The binder covered a patch of 50S ribosomal protein L10 from Croceibacter atlanticus made up of an exposed strand edge, the face of a neighbouring helix and a loop near the N-terminus. All structures and binding outcomes described here were computed, and none was measured in an experiment.

Target sequence: MVLNKMKRASIKRSIQKLTTNRVLENHNSKIEKVVCLVDIDVFSTVQELDKFAESLGVKPKDFKVIGYSAQKKTIKTYSGLLFTSTKIGWKGVVKDSEIKDIIEQPTDLLINYYNKDVLGLALLSAKSSAKFKVGLGNVNPQLNDLIIGCDITDINTFKTEMVKYLKVLNKL

Starting design, a 70-residue minibinder: SDIYSFEVSVEIDVKKNTSTIIVVVTKTKPDGTEEIVLRLLLTAGPADGVTEEQYQEAYDQGANVVEEDQ

This is the structural model for those sequences.
């Protein structure tokens, strides 16, 4: 059995346990702290993610972005906080202290801005203790409390629908 | 021609004493494949606390999305 295959299986089991055990509680608190996960292999205009903070009325210091890449090469055009498979240990241990701290800190909203079931992104989504999680379609539905089925390149539609339904839920 | 539909369901967790109302809007393409347009989880409260008003609000959200996409 390939060692890498066993490691990936241990990570998948951790994700499944985290999603199965999660409880969506009835929270009426305002959204102040936001984390956004993004697949930078698919969504290259990362600067547009600031639109989420603006539309939510969230201060820049309270909006954190974590980019993920499956590529092992140096990513020359991305200067933000980067998560890769090399930072994932057995049973889904996150080996980057800054990323671990961001995921573990109290968070009001997690935005899962990716459109494929990428193991590293799914792991961070599942480990996040964010009170509410919103994302795109075509991924494990257990990762999100709100799913907006639009094209990942149509960030304005995602933003508009996300704000609309957060207001419906009395979180804005 | 795509076909839009929606479902409203209630999930109850007796151990956690919670109820959740789920709205799912689905687009079905001519080849039979289905895509989620919207999935919204509404926490309703205690396991036996889902009100008619809460259910109707969820129903209206599903119906509204289908009408907007037609």
């Amino acid at each position: 059995m390939v060692l890498n295959k066993m490691k990936r299986a241990s990570i998948k089991r951790s994700i499944q346990k985290l999603t199965t055990n999660r409880v969506l509680e009835n929270h009426n608190s305002k959204i102040e702290k936001v984390v956004c996960l993004v697949d930078i292999d698919v969504f290259s205009t990362v600067q547009e993610l600031d639109k989420f903070a603006e539309s939510l009325g969230v201060k820049p210091k309270d909006f954190k972005v974590i980019g993920y890449s499956a590529q092992k090469k140096t990513i020359k055009t991305y200067s933000g906080l980067l998560f890769t498979s090399t930072k994932i240990g057995w049973k889904g241990v996150v080996k980057d202290s800054e990323i671990k701290d961001i995921i573990e800190q109290p968070t009001d909203l997690l935005i899962n801005y990716y459109n494929k079931d990428v193991l590293g992104l799914a792991l961070l989504s599942a480990k996040s203790s964010a009170k509410f999680k919103v994302g795109l379609g075509n991924v494990n539905p257990q990762l999100n409390d709100l799913i907006i089925g639009c094209d990942i390149t149509d960030i304005n539609t995602f933003k508009t629908e996300m704000v609309k339904y957060l207001k419906v839920l009395n979180k804005l | 021609s795509d076909i839009y539909s929606f479902e409203v369901s209630v999930e109850i967790d007796v151990k956690k004493n919670t109820s959740t109302i789920i709205v799912v809007v689905t687009k079905t393409k001519p080849d039979g494949t289905e895509e989620i347009v919207l999935r919204l989880l509404l926490t309703a409260g205690p396991a036996d606390g889902v009100t008619e008003e809460q259910y109707q609000e969820a129903y209206d959200q599903g119906a509204n999305v289908v009408e907007e996409d037609q």

The binder's third strand ran along the target's edge, with Val37, Arg39 and Leu41 making backbone hydrogen bonds to target Gly149, Ile147 and Asp145. Binder Leu38, Leu40 and Leu42 lay against the target helix around Tyr165 and Leu169. From the binder's own helix, Gln61 met target Val168 and Glu68 formed a salt bridge with target Lys164, while binder Lys16 rested on Val23 in the target loop.

## Trial 1: R39V/E68Y

Against the starting design, R39V/E68Y was predicted to bind more weakly. Binder Arg39 had lain across target Pro141 and Ile147, and Glu68 had paired with target Lys164. Valine has less reach and tyrosine has no charge, so either could have been responsible, but the variant could not be placed reliably on the target. The start remained the running best.

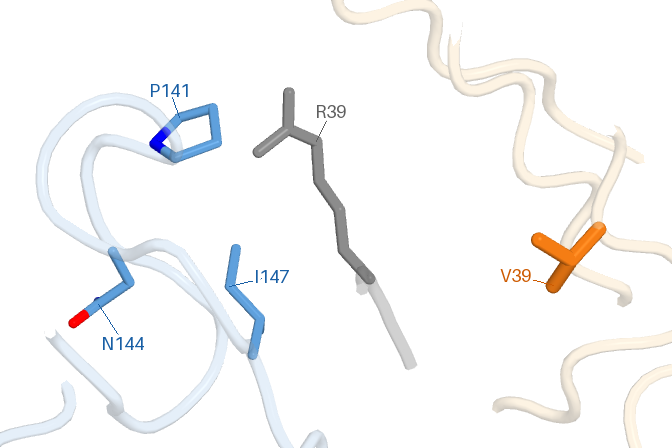
R39V laid onto the earlier pose, with the old side chain gray, the new one orange, and target Pro141, Asn144 and Ile147 blue. The close-ups each come from a single predicted structure, whose polar contacts are dashed; the text goes by what most predictions agree on, which may be fewer bonds.

## Trial 2: L38D/Q61F

L38D/Q61F was expected to leave affinity about intact, and was not kept. The binder sat differently, and neither new residue held a lasting contact, whereas Leu38 and Gln61 had touched target Tyr165 and Val168. The tie therefore said little about either mutation in the original arrangement.

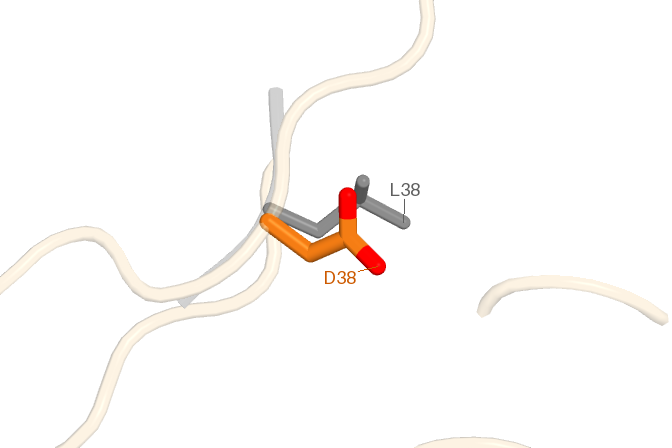
L38D, with the old binder laid onto the new pose and no target residue close enough to draw.

## Trial 3: D69K

One would have expected the D69K variant to bind far more tightly than the start, and it became the running best. Neither aspartate nor lysine at this binder helix position made a persistent target contact, although binder Lys16 gained a hydrogen bond to the backbone of target Arg22. The charge reversal may have improved longer-range electrostatics, but the contacts did not explain so large a gain.

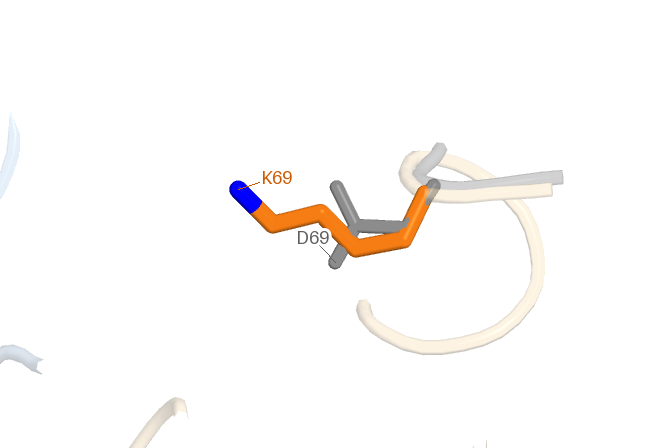
D69K, with no target residue near enough to show.

## Trial 4: T18F

In predicted binding, T18F made the binder far inferior to the running best. Thr18, on the binder's second strand, had only grazed target Val23, while phenylalanine pressed against both Val23 and Leu24. Binder Lys16 lost its hydrogen bond to target Arg22, suggesting that the ring disturbed the fit against this loop.

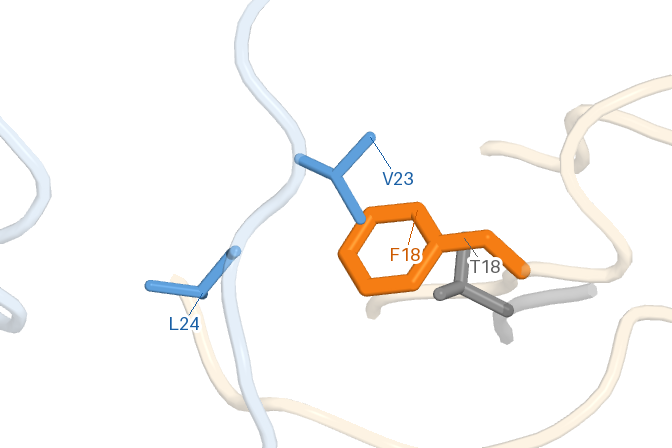
T18F beside target Val23 and Leu24.

## Trial 5: I36Q

The prediction for I36Q was a large setback. Ile36, on the binder's third strand, had rested on target Ile147. Glutamine found no stable partner, the binder shifted, and its Leu40 came away from target Leu169. A polar amide was probably a poor substitute for that hydrophobic contact.

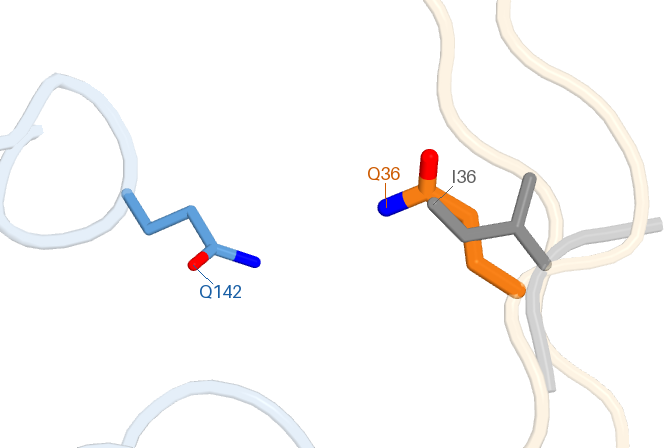
I36Q near target Gln142, with the old binder laid onto the new pose.

## Trial 6: G49A

G49A and the running best were computed to be roughly equivalent. This binder loop position had no regular contact with the target before or after, so the added methyl apparently had little to act on. Glycine was retained.

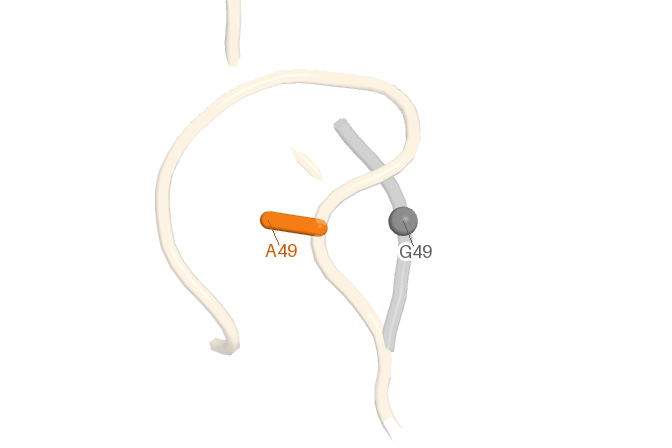
G49A, with no target residue within drawing range.

## Trial 7: L38F

L38F was expected to lower affinity sharply. Phenylalanine on the third strand kept leucine's contact with target Tyr165 and also reached Leu146. Binder Arg39 gained a hydrogen bond to the backbone of target Asn144, but binder Glu68 came close to the like-charged target Glu161. The ring may have been too bulky for this spot, despite the added contacts.

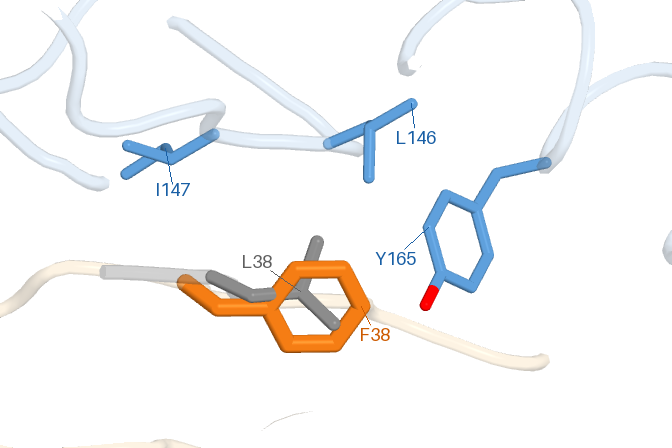
L38F among target Leu146, Ile147 and Tyr165.

## Trial 8: I36E

One would have expected the I36E variant to bind much more weakly than the running best. No dependable bound arrangement emerged, so its contacts could not be read. As with glutamine, the likely cost was the loss of a hydrophobic partner for target Ile147.

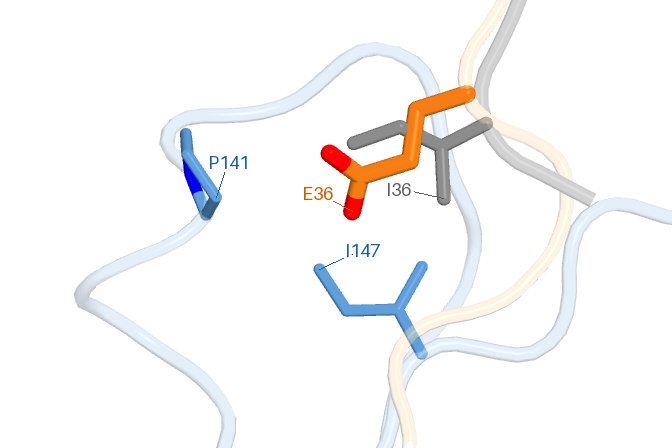
I36E laid onto the earlier pose, near target Pro141 and Ile147.

## Trial 9: L41A

In modelled binding, L41A left the binder on par with the running best, and it was not adopted. Alanine preserved the backbone hydrogen bond to target Asp145 but gave up leucine's packing against it, and binder Lys16 lost touch with target Val23. The leucine side chain thus seemed dispensable.

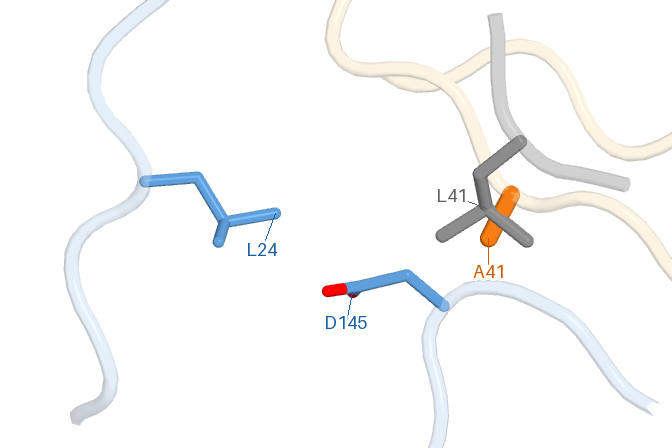
L41A next to target Leu24 and Asp145.

## Trial 10: L41Y

L41Y amounted to a major predicted setback. The binder moved, and position 41 lost both its backbone bond and its packing with target Asp145. Hydrogen bonds from binder Val37 to target Gly149, and from binder Lys16 to target Thr20 and Arg22, also disappeared. A large, rigid ring apparently could not fit here without loosening the strand pairing.

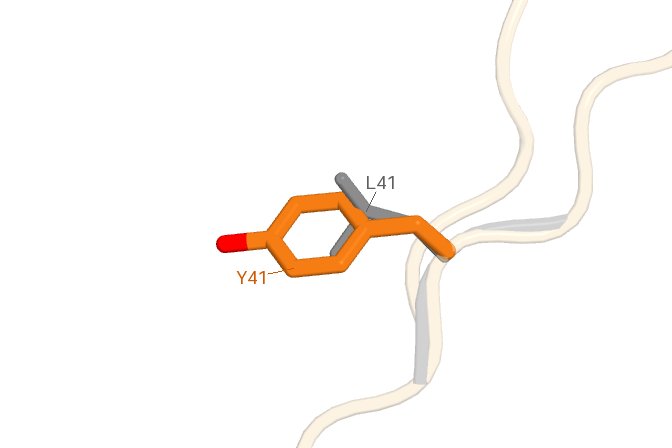
L41Y, with the old binder laid onto the new pose and no target residue near enough to show.

## Trial 11: I36L/Q61F

Against the running best, I36L/Q61F was predicted to be stronger, and both mutations were carried forward. Binder Leu36 maintained the hydrophobic contact with target Ile147, while Phe61 settled onto target Tyr165 and Val168, which glutamine had only brushed. Further along the binder helix, Val65 met target Tyr165, and Lys69 formed a salt bridge with target Glu161 while also nearing the like-charged Lys164. Binder Lys16 and Leu42 lost contact with target Val23 and Leu169, respectively. Closer helix packing was a plausible cause, but neither mutation was tested alone.

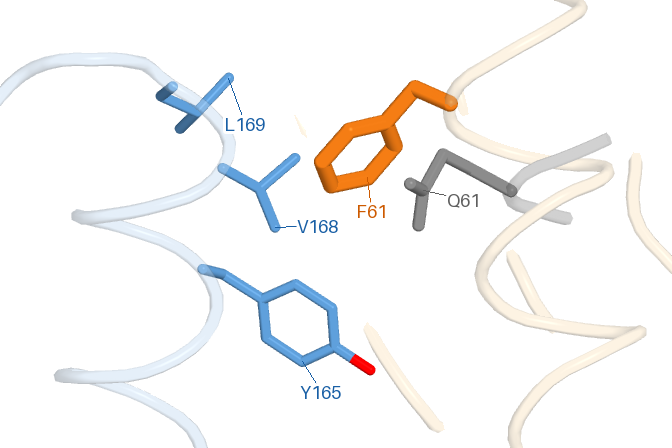
Q61F with target Tyr165, Val168 and Leu169.

## Trial 12: T43P

T43P was expected to raise affinity, and it joined the running best. Threonine, late in the binder's third strand, had scarcely reached target Leu24 and Asn26, whereas proline nestled against Leu24, Glu25 and Asn26. Its compact ring probably suited this loop and may also have stiffened the binder backbone.

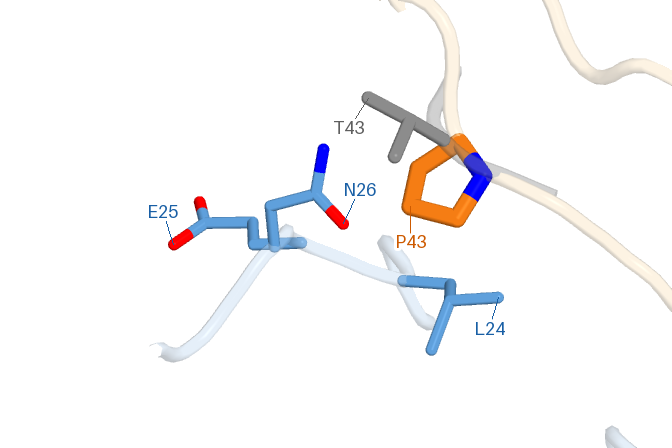
T43P alongside target Leu24, Glu25 and Asn26.

## Trial 13: K16E/L38A

One would have expected the K16E/L38A variant to bind far more weakly than the running best. Binder Lys16 had donated hydrogen bonds to the backbone of target Thr20 and Arg22; glutamate, which cannot do so, merely leaned on Thr20. Ala38 still touched target Tyr165. Binder Leu40, Phe61 and Asn64 gained contacts with target Phe132, Leu169 and Val168, respectively, but the salt bridge from binder Glu68 to target Lys164 broke. This trial alone could not separate the two mutations.

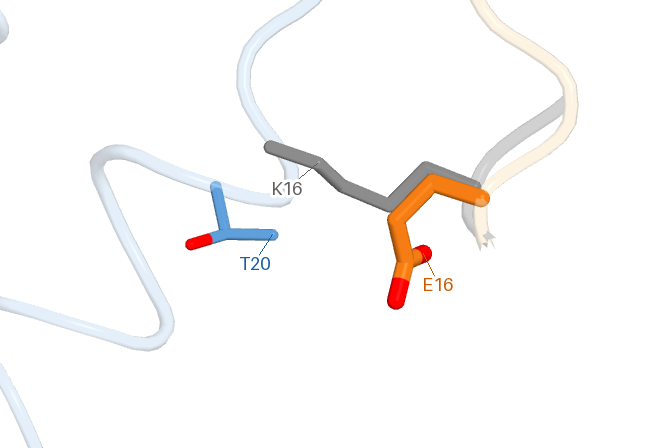
K16E near target Thr20, with the old binder laid onto the new pose.

## Trial 14: L38A

In predicted binding, L38A alone made the binder inferior to the running best. Alanine still reached target Tyr165 but presumably covered it less fully. New contacts from binder Arg39 to the backbone of target Asn144 and from binder Leu40 to target Phe132 did not compensate. The loss was smaller than with K16E/L38A, implying that K16E had added harm of its own.

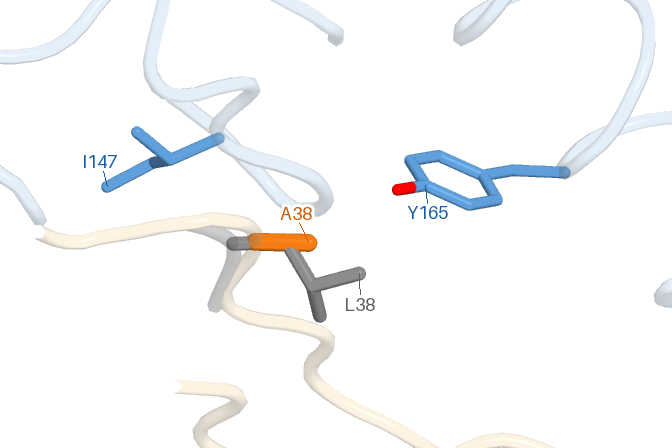
L38A with target Ile147 and Tyr165.

## Trial 15: L41R/F61L

The prediction for L41R/F61L was a neutral change, and the pair was not kept. Binder Arg41 held the backbone bond and packing with target Asp145 and added a salt bridge to it, but sat near the positive target Arg22. Leu61 only skimmed target Val168 and lacked the ring's contact with Tyr165, while binder Leu38 and Arg39 picked up target Leu146 and Pro141. The effects may have cancelled, or each may have been small.

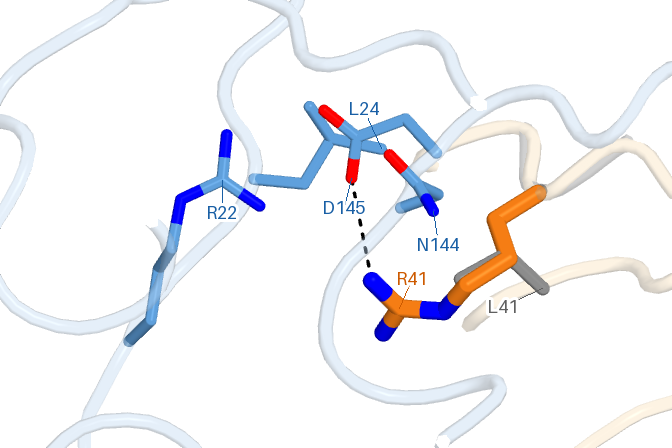
L41R amid target Arg22, Leu24, Asn144 and Asp145.

## Trial 16: L41E

Against the running best, L41E was computed to be weaker. Glutamate kept the backbone bond to target Asp145 but no longer packed against it, plausibly because the two acids repelled each other. Binder Lys16 lost its bond to target Arg22, and Pro43 lost target Glu25. New contacts with target Pro141, Tyr165 and Leu169 did not make up the difference.

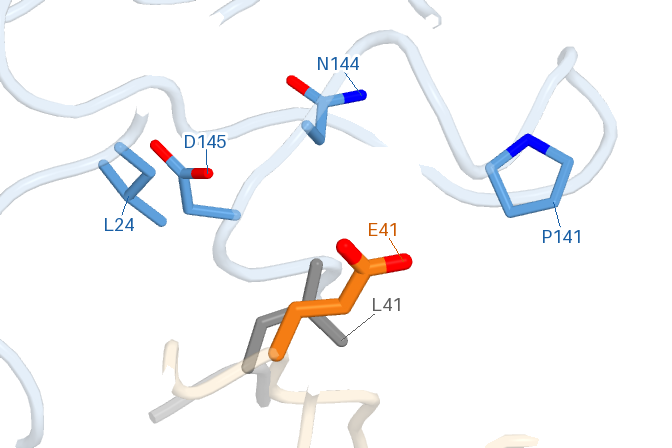
L41E with target Leu24, Pro141, Asn144 and Asp145.

## Trial 17: L38V

L38V was expected to leave affinity essentially intact, and leucine stayed. Valine lay against target Tyr165 as leucine had, although binder Glu68 drew near the like-charged target Glu161. A medium-sized aliphatic side chain seemed sufficient here.

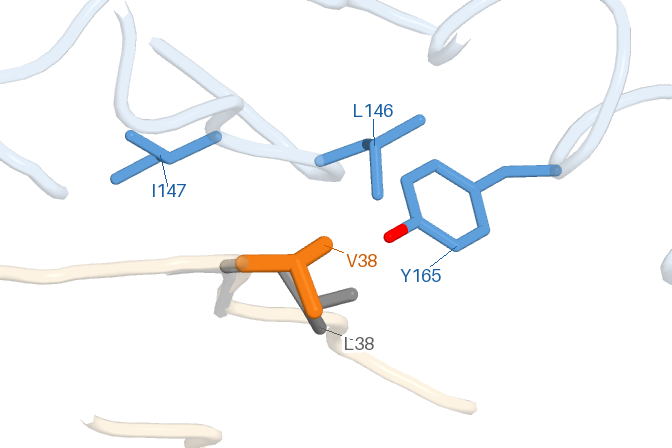
L38V beside target Leu146, Ile147 and Tyr165.

## Trial 18: L41R

One would have expected the L41R variant to bind about as tightly as the running best, which it did not replace. Arginine retained the backbone bond and packing with target Asp145 and again approached target Arg22, this time without a salt bridge. Its neutrality suggested that F61L had also cost little in trial 15.

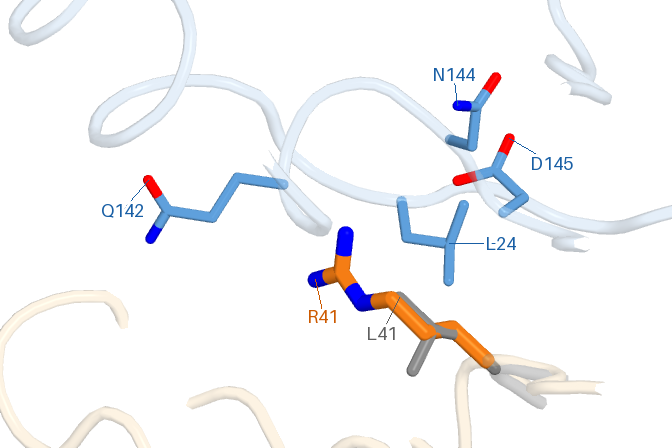
L41R near target Leu24, Gln142, Asn144 and Asp145.

## The best design and what the target wants

The best design overall came from trial 12. It carried I36L/T43P/Q61F/D69K, had a confidently modelled interface and was predicted to bind far better than the start.

Final sequence: SDIYSFEVSVEIDVKKNTSTIIVVVTKTKPDGTEELVLRLLLPAGPADGVTEEQYQEAYDFGANVVEEKQ

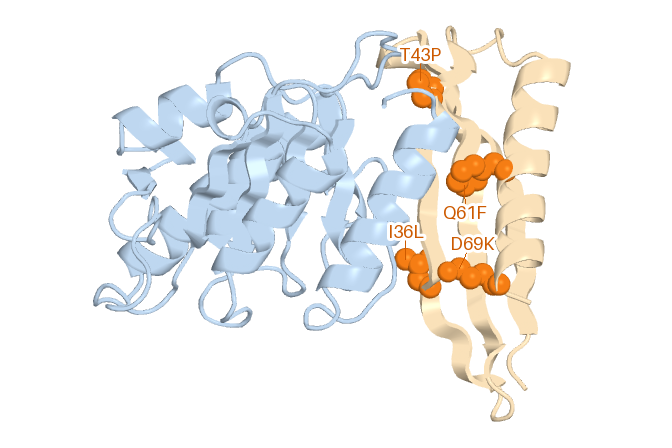
The final complex, with the target pale blue, the binder pale orange and the side chains that differ from the start as orange spheres.

The predictions favored a binder strand paired through the backbone of positions 37, 39 and 41 with target Gly149, Ile147 and Asp145. Along that strand, they favored isoleucine or leucine at 36 against target Ile147, and leucine or valine at 38 against target Tyr165. Binder Leu40 covered target Leu146 and Leu169 but was never varied. Position 41 accepted leucine, alanine or arginine.

At the target loop, the predictions favored proline at binder position 43 and a lysine at 16 to bond with the backbone. Facing the target helix, the best binder had Phe61 and Val65 on the hydrophobic surface, though the ring did not appear essential, and Glu68 and Lys69 paired with target Lys164 and Glu161. Lysine at 69 was strongly preferred over aspartate.

The predictions argued against polar or acidic residues at binder position 36, glutamate at 41 and probably at 16, and alanine at 38. They also went strongly against the aromatic rings tried at 18, 38 and 41, even where a ring touched more of the target.